How does a small protein hold on to a surface that mixes greasy side chains with charges and exposed backbone? Covering a hydrophobic group releases ordered water, but covering a polar group costs energy unless the binder supplies a replacement partner. Our site poses that problem across helices, loops and strands. It belongs to an aminotransferase class I/II-fold pyridoxal phosphate-dependent enzyme from Pantoea.

Here is the target sequence: MTEKALSSAAVAQKVSATAALYRDRRNVLLAALHARDVEVTREYDGINVWLPLCREPAALLSLMEARGWLIRAGTGFYLSELQHAIRLTPGSLSDKQSEALAQDLADALHASGNAVSLS

And here is the starting design, a 69-residue minibinder: PSEITDTDLAILVDLSLMAPEVFEPSTSEEDVRREIRRAYYNVPPDPDEGEAPKVVDSVFQIIEDLRNN

A model of the two together, with the target as the first chain:
């Protein structure tokens, strides 16, 4: 009884503290993207950010890799539909890294003629 | 209560942000499991379809412990 109750409280505290950290990091990335006119639909993606794209991401990802970013492509919302998307994982990024990612992504979107889909 | 894996923790954190209703006792088991499954495919970098049922069961049990005491 006592040991089980303490484990549940410890889990709840760890989840709460970690959620606050990841929420802050996600919000820093979102703000950096918005400051550079990268429109984000404000869907709640939890600790990650999914950006639907107007075109397939191959050229965009190549430009991002050249700038040192390895970004995974996705398909559709939550990977169940055929739609172009990329996933950004801000949980391990410092504020400086989030600013750099947002800048490089904004530049790569422009250079590749791609855009975040508004739907 | 067993050890919480890093994957379980990340899913729980994602759920607390995306679907906090899973922690409410009134949310059905079916809805909770559905949300855990969605988080599993969104959170880890390389989700394994064969491992998904084990992760869903593990996280579901943790959520049950949290919401029912």

All the structures and binding outcomes we discuss are computed predictions, and none is a measurement.

At the start, the binder's first helix lies along target K14, V15, T18 and A19 and reaches the loop from Y44 to G46. Its second helix and the following loop offer backbone hydrogen bonds to target R87, while its third helix meets target S8, V11 and A12. Each mutant is made from, and compared with, the best design so far, which we call the template.

## Mutant 1: P1E/L9E

P1E/L9E, applied to the starting design, yields a looser predicted binder. Binder P1 has no lasting contact, but L9 rests against target K14 and V15, and with both glutamates present the model cannot place the binder reliably. A charge beside V15 is the likelier culprit, even with a lysine nearby, although the pair does not isolate it. We keep the starting design.

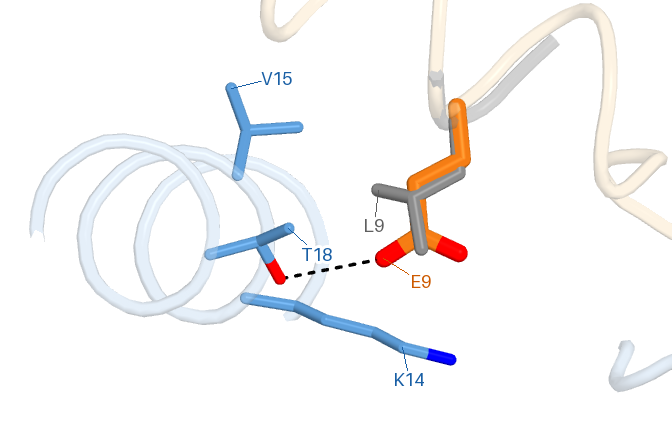
L9E beside target K14, V15 and T18, with the old side chain gray, the new one orange and the target's residues blue. Throughout, dashed lines are the polar contacts of just the one model drawn; the text follows the consensus of the predictions, so the two can differ.

## Mutant 2: L9F/L17M

When L9F/L17M is introduced, the complex is predicted to be tighter. Binder F9 keeps target K14 and V15 and adds T18. Binder M17 keeps target A19 and G46 and extends to R23 and I47. Elsewhere, binder V13 gains target Y22, and the backbone of binder P45 bonds to target R72. A broad ring and a flexible chain plausibly cover more surface than the leucines, but we cannot divide the credit. This becomes the template.

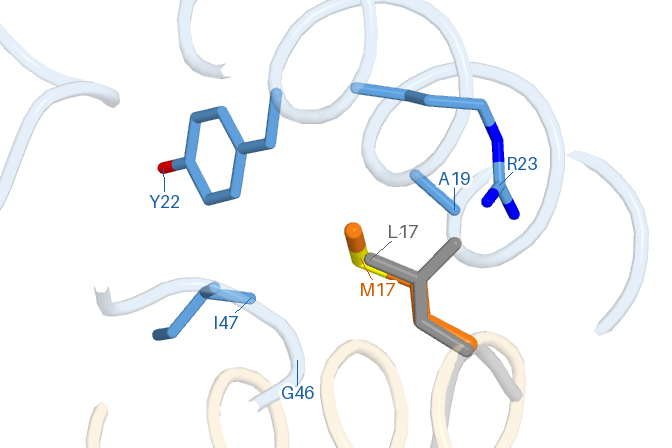
L17M with target A19, Y22, R23, G46 and I47.

## Mutant 3: P45G/D65E

For P45G/D65E, the model expects binding to fall. Binder position 65 only grazes target S8, before and after. Glycine at 45, however, loses the backbone hydrogen bond to target R72, and bonds from binder P44 to target R87 and binder D14 to target I47 also disappear. Proline restricts the backbone, so glycine may leave this loop too mobile. We drop both substitutions.

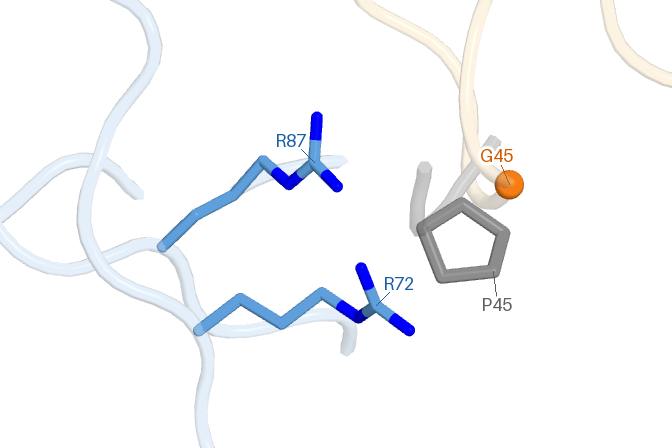
P45G with target R72 and R87.

## Mutant 4: E3K/M17F

E3K/M17F yields a much looser binder in the prediction. Binder E3 sits near the target's own E3, and lysine removes that like-charge pairing without finding a steady partner. Binder F17 touches the same residues as methionine, yet binder V13, N42 and V43 lose contacts with target V15, W50 and I47, respectively. Perhaps the rigid ring props the surfaces apart, though lysine may contribute too.

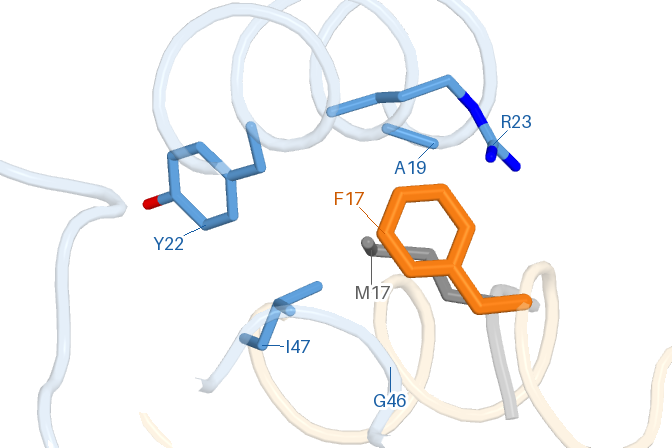
M17F among target A19, Y22, R23, G46 and I47.

## Mutant 5: F9Q

When F9Q is introduced, the modelled complex is far weaker. The binder's phenylalanine covers target K14, V15 and T18, whereas with glutamine no dependable arrangement emerges. This is a single substitution, so position 9 itself matters. Glutamine is neutral, which suggests that avoiding charge is not enough and that this patch needs a hydrophobic face.

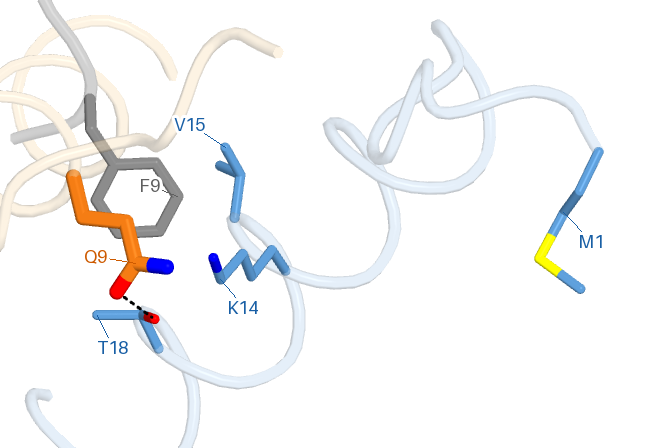
F9Q with target M1, K14, V15 and T18.

## Mutant 6: M18Y/N42F

For M18Y/N42F, the model expects binding to fall steeply. Binder Y18 stays against target D45 and G46 and adds a hydrogen bond to R26. Binder F42 engages target Y44 but gives up asparagine's bonds to N48, W50 and R87. Binder M17 also leaves target G46 and I47, and binder P44 loses target R87. Together, the rings may be too bulky for this target loop.

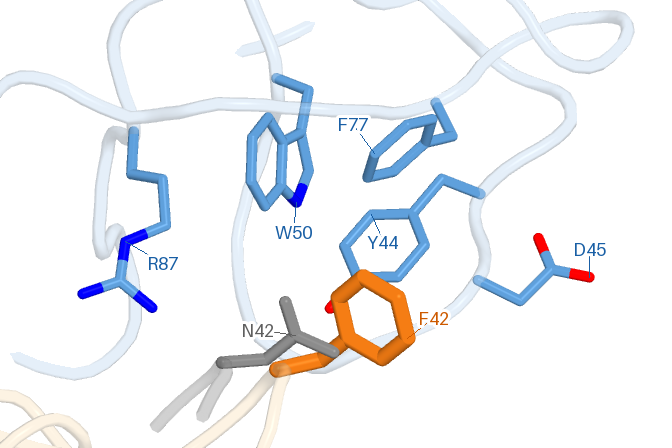
N42F with target Y44, D45, W50, F77 and R87.

## Mutant 7: P1S

P1S, applied to the template, yields a tighter predicted binder. The binder's proline only brushes target L6, and serine has no persistent partner. Binder N42 even loses its hydrogen bonds to target W50 and R87, so the contacts do not explain the gain. We carry S1 forward in the new template.

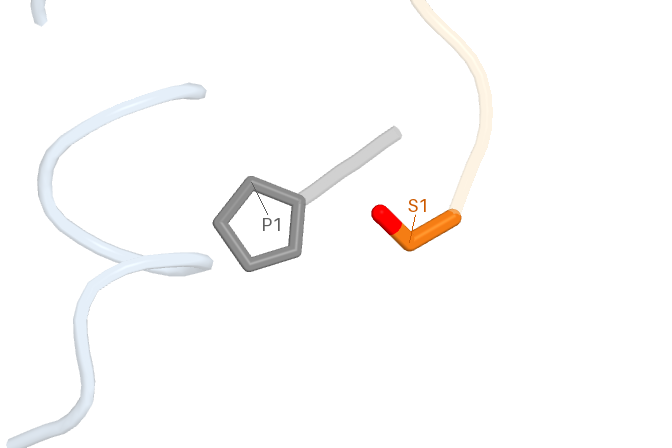
P1S, with the old binder laid onto the new pose and no target residue close enough to draw.

## Mutant 8: Y41N

When Y41N is introduced, the complex is computed to be weaker. Both binder side chains touch target F77, but a small amide presumably covers that ring less well than tyrosine does. Binder N42 gains a bond to the backbone of target D45, while binder V13 and D14 both lose hold of target I47. Tyrosine stays.

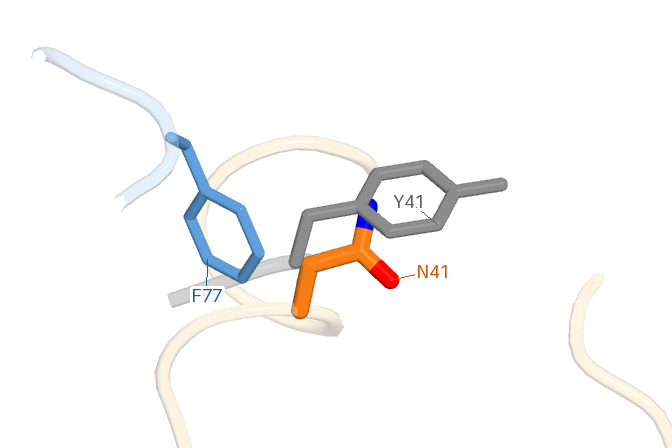
Y41N beside target F77.

## Mutant 9: V13T/Y41L

For V13T/Y41L, the model expects a large fall in binding. Binder V13 nestles among target V15, T18, A19, Y22 and I47. Threonine has a similar shape but puts a hydroxyl into that largely nonpolar setting, and it loses V15. Binder L41 still reaches target F77, yet the binder shifts and its D14 no longer leans on target I47. Either the new polarity or the missing ring could be responsible.

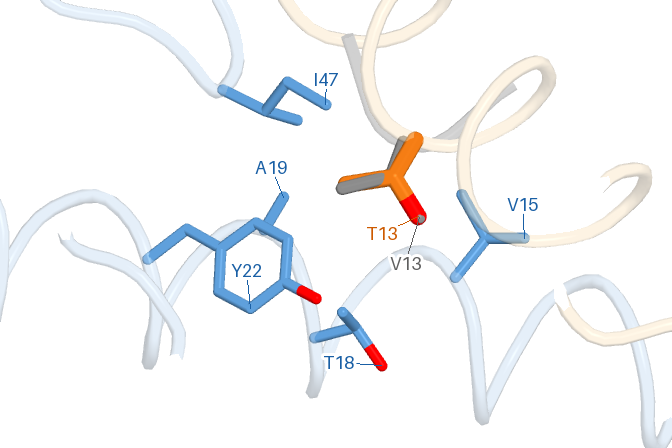
V13T among target V15, T18, A19, Y22 and I47.

## Mutant 10: F9Y/L66I

F9Y/L66I yields a binder predicted to be about equivalent to the template. Binder Y9 preserves the ring's contacts and adds hydrogen bonds to target T18 and the K14 backbone. Binder I66 retains target S8 and A12 but loses V11, while the backbone of binder D65 bonds to target S8. Gains and losses may cancel, or the new bonds may simply replace bonds to water. Neither substitution is kept.

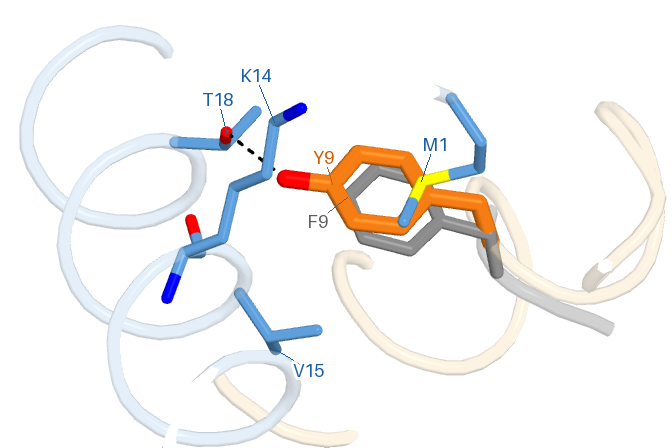
F9Y with target M1, K14, V15 and T18.

## Mutant 11: L12M/L66F

When L12M/L66F is introduced, the predicted complex is weaker. Binder position 12 still touches target V15, and binder position 66 still touches target S8, V11 and A12. Unchanged partners tell us little about the cause. The longer chain and the larger ring reach nothing new, and one or both may fit less snugly than leucine.

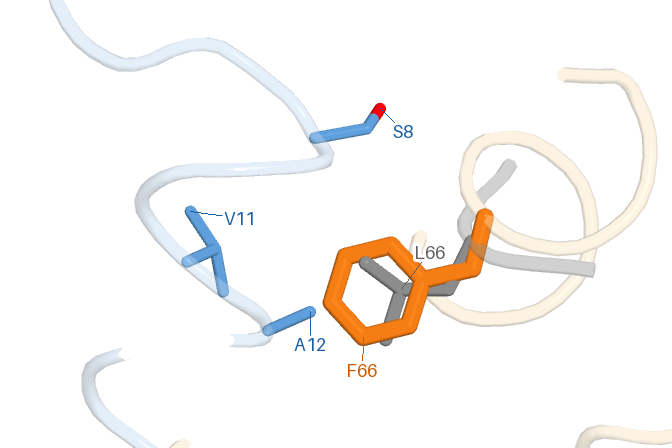
L66F against target S8, V11 and A12.

## Mutant 12: A10E/D65N

For A10E/D65N, the model expects binding to hold. Binder A10 only skims target I47, whereas glutamate lies against target Y22 and hydrogen-bonds to it. Binder N65 bonds through its backbone to target S8, and binder N42 recovers its backbone bond to target R87. These additions perhaps only repay the cost of shedding water. The template is unchanged.

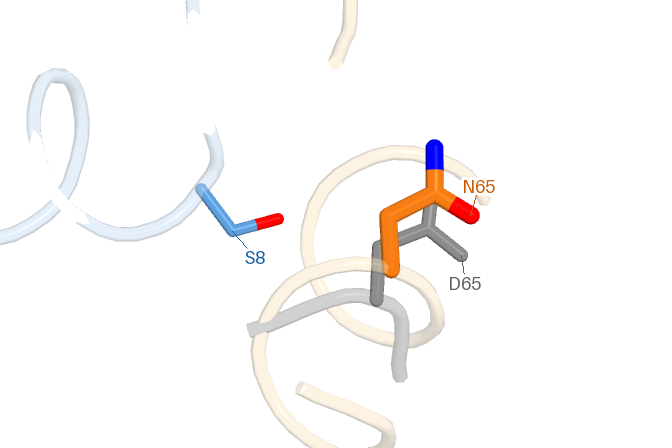
D65N beside target S8.

## Mutant 13: M17D/P45R

M17D/P45R yields a far looser predicted binder. In the template, binder M17 spans target A19, Y22, R23, G46 and I47, and binder P45 sits against target R72 and bonds to it. The mutant has no convincing docked position. Both substitutions are suspect: aspartate brings charge into a mostly hydrophobic space, and arginine puts a positive charge beside another.

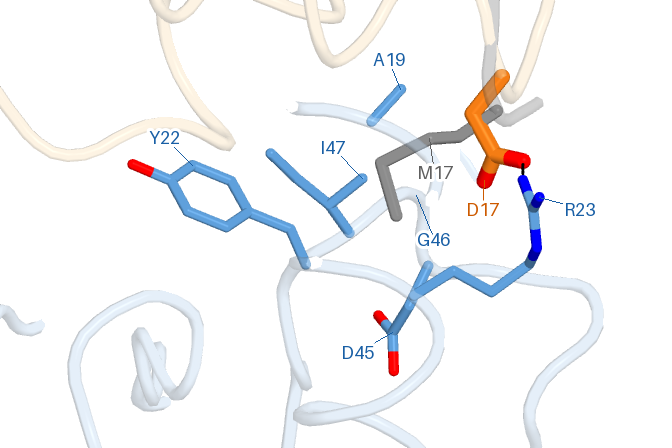
M17D with target A19, Y22, R23, D45, G46 and I47.

## Mutant 14: M18F

When M18F is introduced, the modelled complex is essentially no different. The binder's new ring keeps target D45 and G46 but trades Y44 and Y78 for R26 and I47. Binder N42 gains contacts along target G46 to N48, while binder V13 loses target I47 and binder M17 loses target G46. Extra bulk seems only to redistribute the contacts, so we leave it behind.

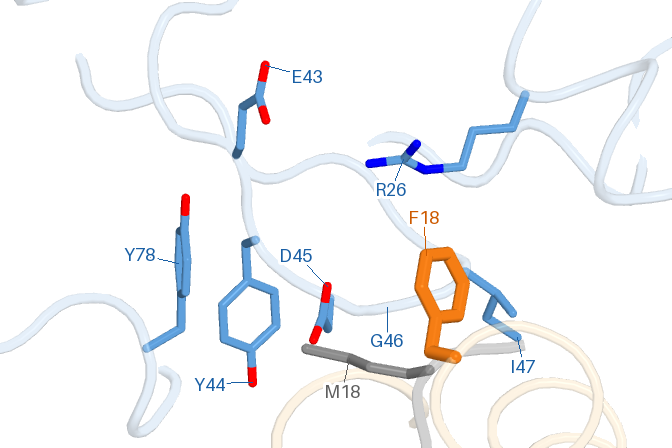
M18F with target R26, E43, Y44, D45, G46, I47 and Y78.

## Mutant 15: M18S/N42L

For M18S/N42L, the model expects binding to rise. Binder S18 touches only target D45, releasing Y44, G46 and Y78. Binder L42 gives up asparagine's bonds to the backbone of target F77 and Y78 and settles among Y44, W50 and Y78, with its own backbone bonding to N48 and W50. Binder D14 gains target Y44, and binder V43 bonds to target N48. Serine may make room for leucine in this aromatic cluster, but neither is tested alone. Both enter the template.

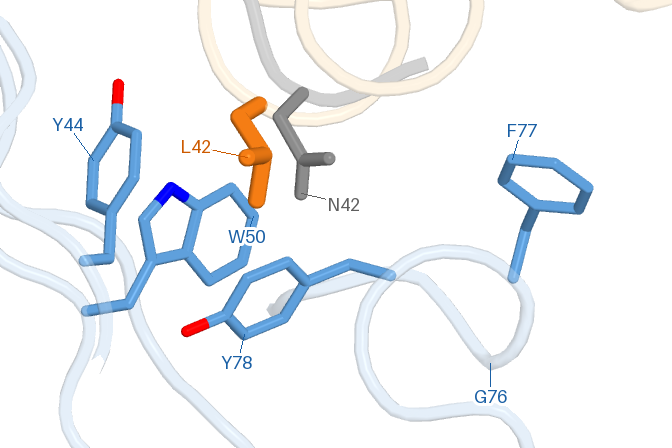
N42L with target Y44, W50, G76, F77 and Y78.

## Mutant 16: D14E/D46E

D14E/D46E, applied to this template, yields a looser predicted binder. Binder E14 keeps aspartate's hydrogen bonds to target Y44 and the I47 backbone, though its packing moves from Y44 to G46. Binder E46 keeps the salt bridge with target R72. The losses are nearby: binder L42 no longer bonds to target W50, and binder V43 lets go of target I47 and N48. The charges are conserved, so length is the likely problem.

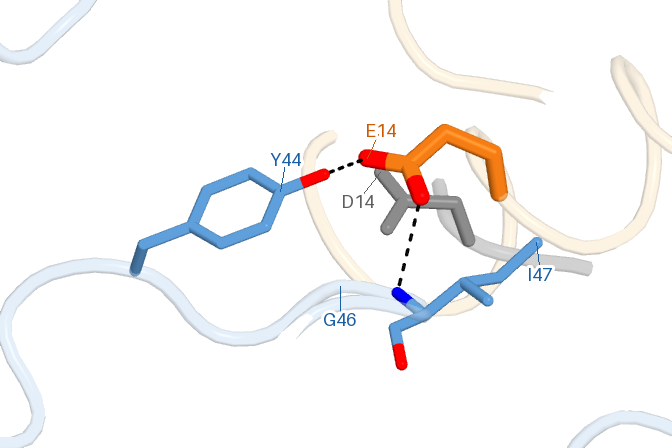
D14E with target Y44, G46 and I47.

## Mutant 17: I4V/D14E

When I4V/D14E is introduced, the complex is predicted to be weaker. Shortening binder I4 leaves it hardly in reach of target V11. Binder E14 retains aspartate's partners, but the backbone bonds from binder L42 to target W50 and binder V43 to target N48 vanish again. That repetition points to glutamate's extra methylene, although D14E is never tested alone. The template stands.

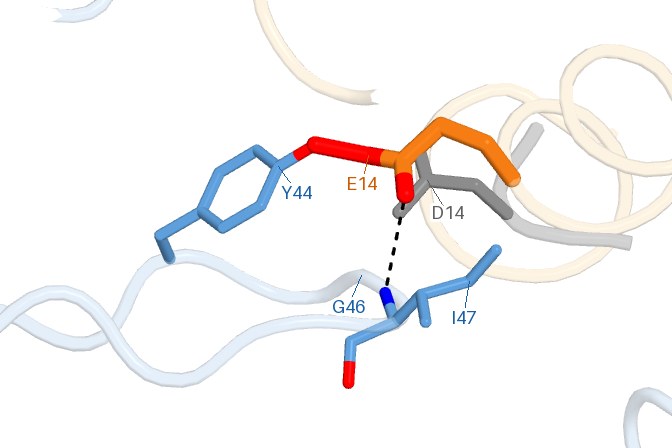
D14E in this mutant, beside target Y44, G46 and I47.

## What the target asks for

The best design overall is mutant 15, which carries P1S/L9F/L17M/M18S/N42L. It is predicted to bind far better than the starting design, with a confidently modelled interface.

Here is its sequence: SSEITDTDFAILVDLSMSAPEVFEPSTSEEDVRREIRRAYYLVPPDPDEGEAPKVVDSVFQIIEDLRNN

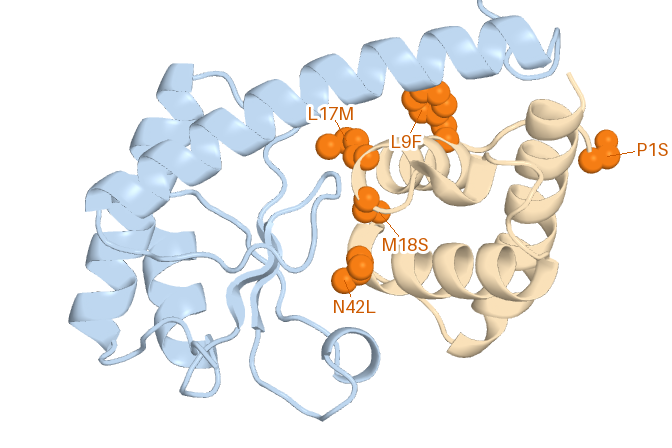
The whole final complex, with the target pale blue, the binder pale orange and the side chains that differ from the start as orange spheres.

The predictions favor a hydrophobic face on the binder's first helix: an aromatic ring at 9 over target K14, V15 and T18, leucine at 12, valine at 13, and flexible methionine at 17 reaching target Y22 and I47. Binder I4 and L66 extend that cover to target V11.

Around the target's aromatic residues, they favor binder Y41 against F77, and binder L42, paired with a small S18, among Y44, W50 and Y78. The preferred polar contacts come from the short binder D14 to target Y44 and I47, from binder D46 to target R72, and from the backbone of binder residues 42 to 44 to target N48, W50 and R87. Proline is favored at binder position 45 and, for no evident reason, serine at 1.

The clearest thing to avoid is trading the ring at binder position 9 for a polar chain, or Y41 for a small amide. With less certainty, because the substitutions come in pairs, the predictions also disfavor polarity at 13, a charge or ring at 17, rings at both 18 and 42, and a longer acid at 14. Extra hydrogen bonds alone do not reliably improve predicted binding, and what seems to count is a close hydrophobic fit that leaves the backbone bonds around it undisturbed.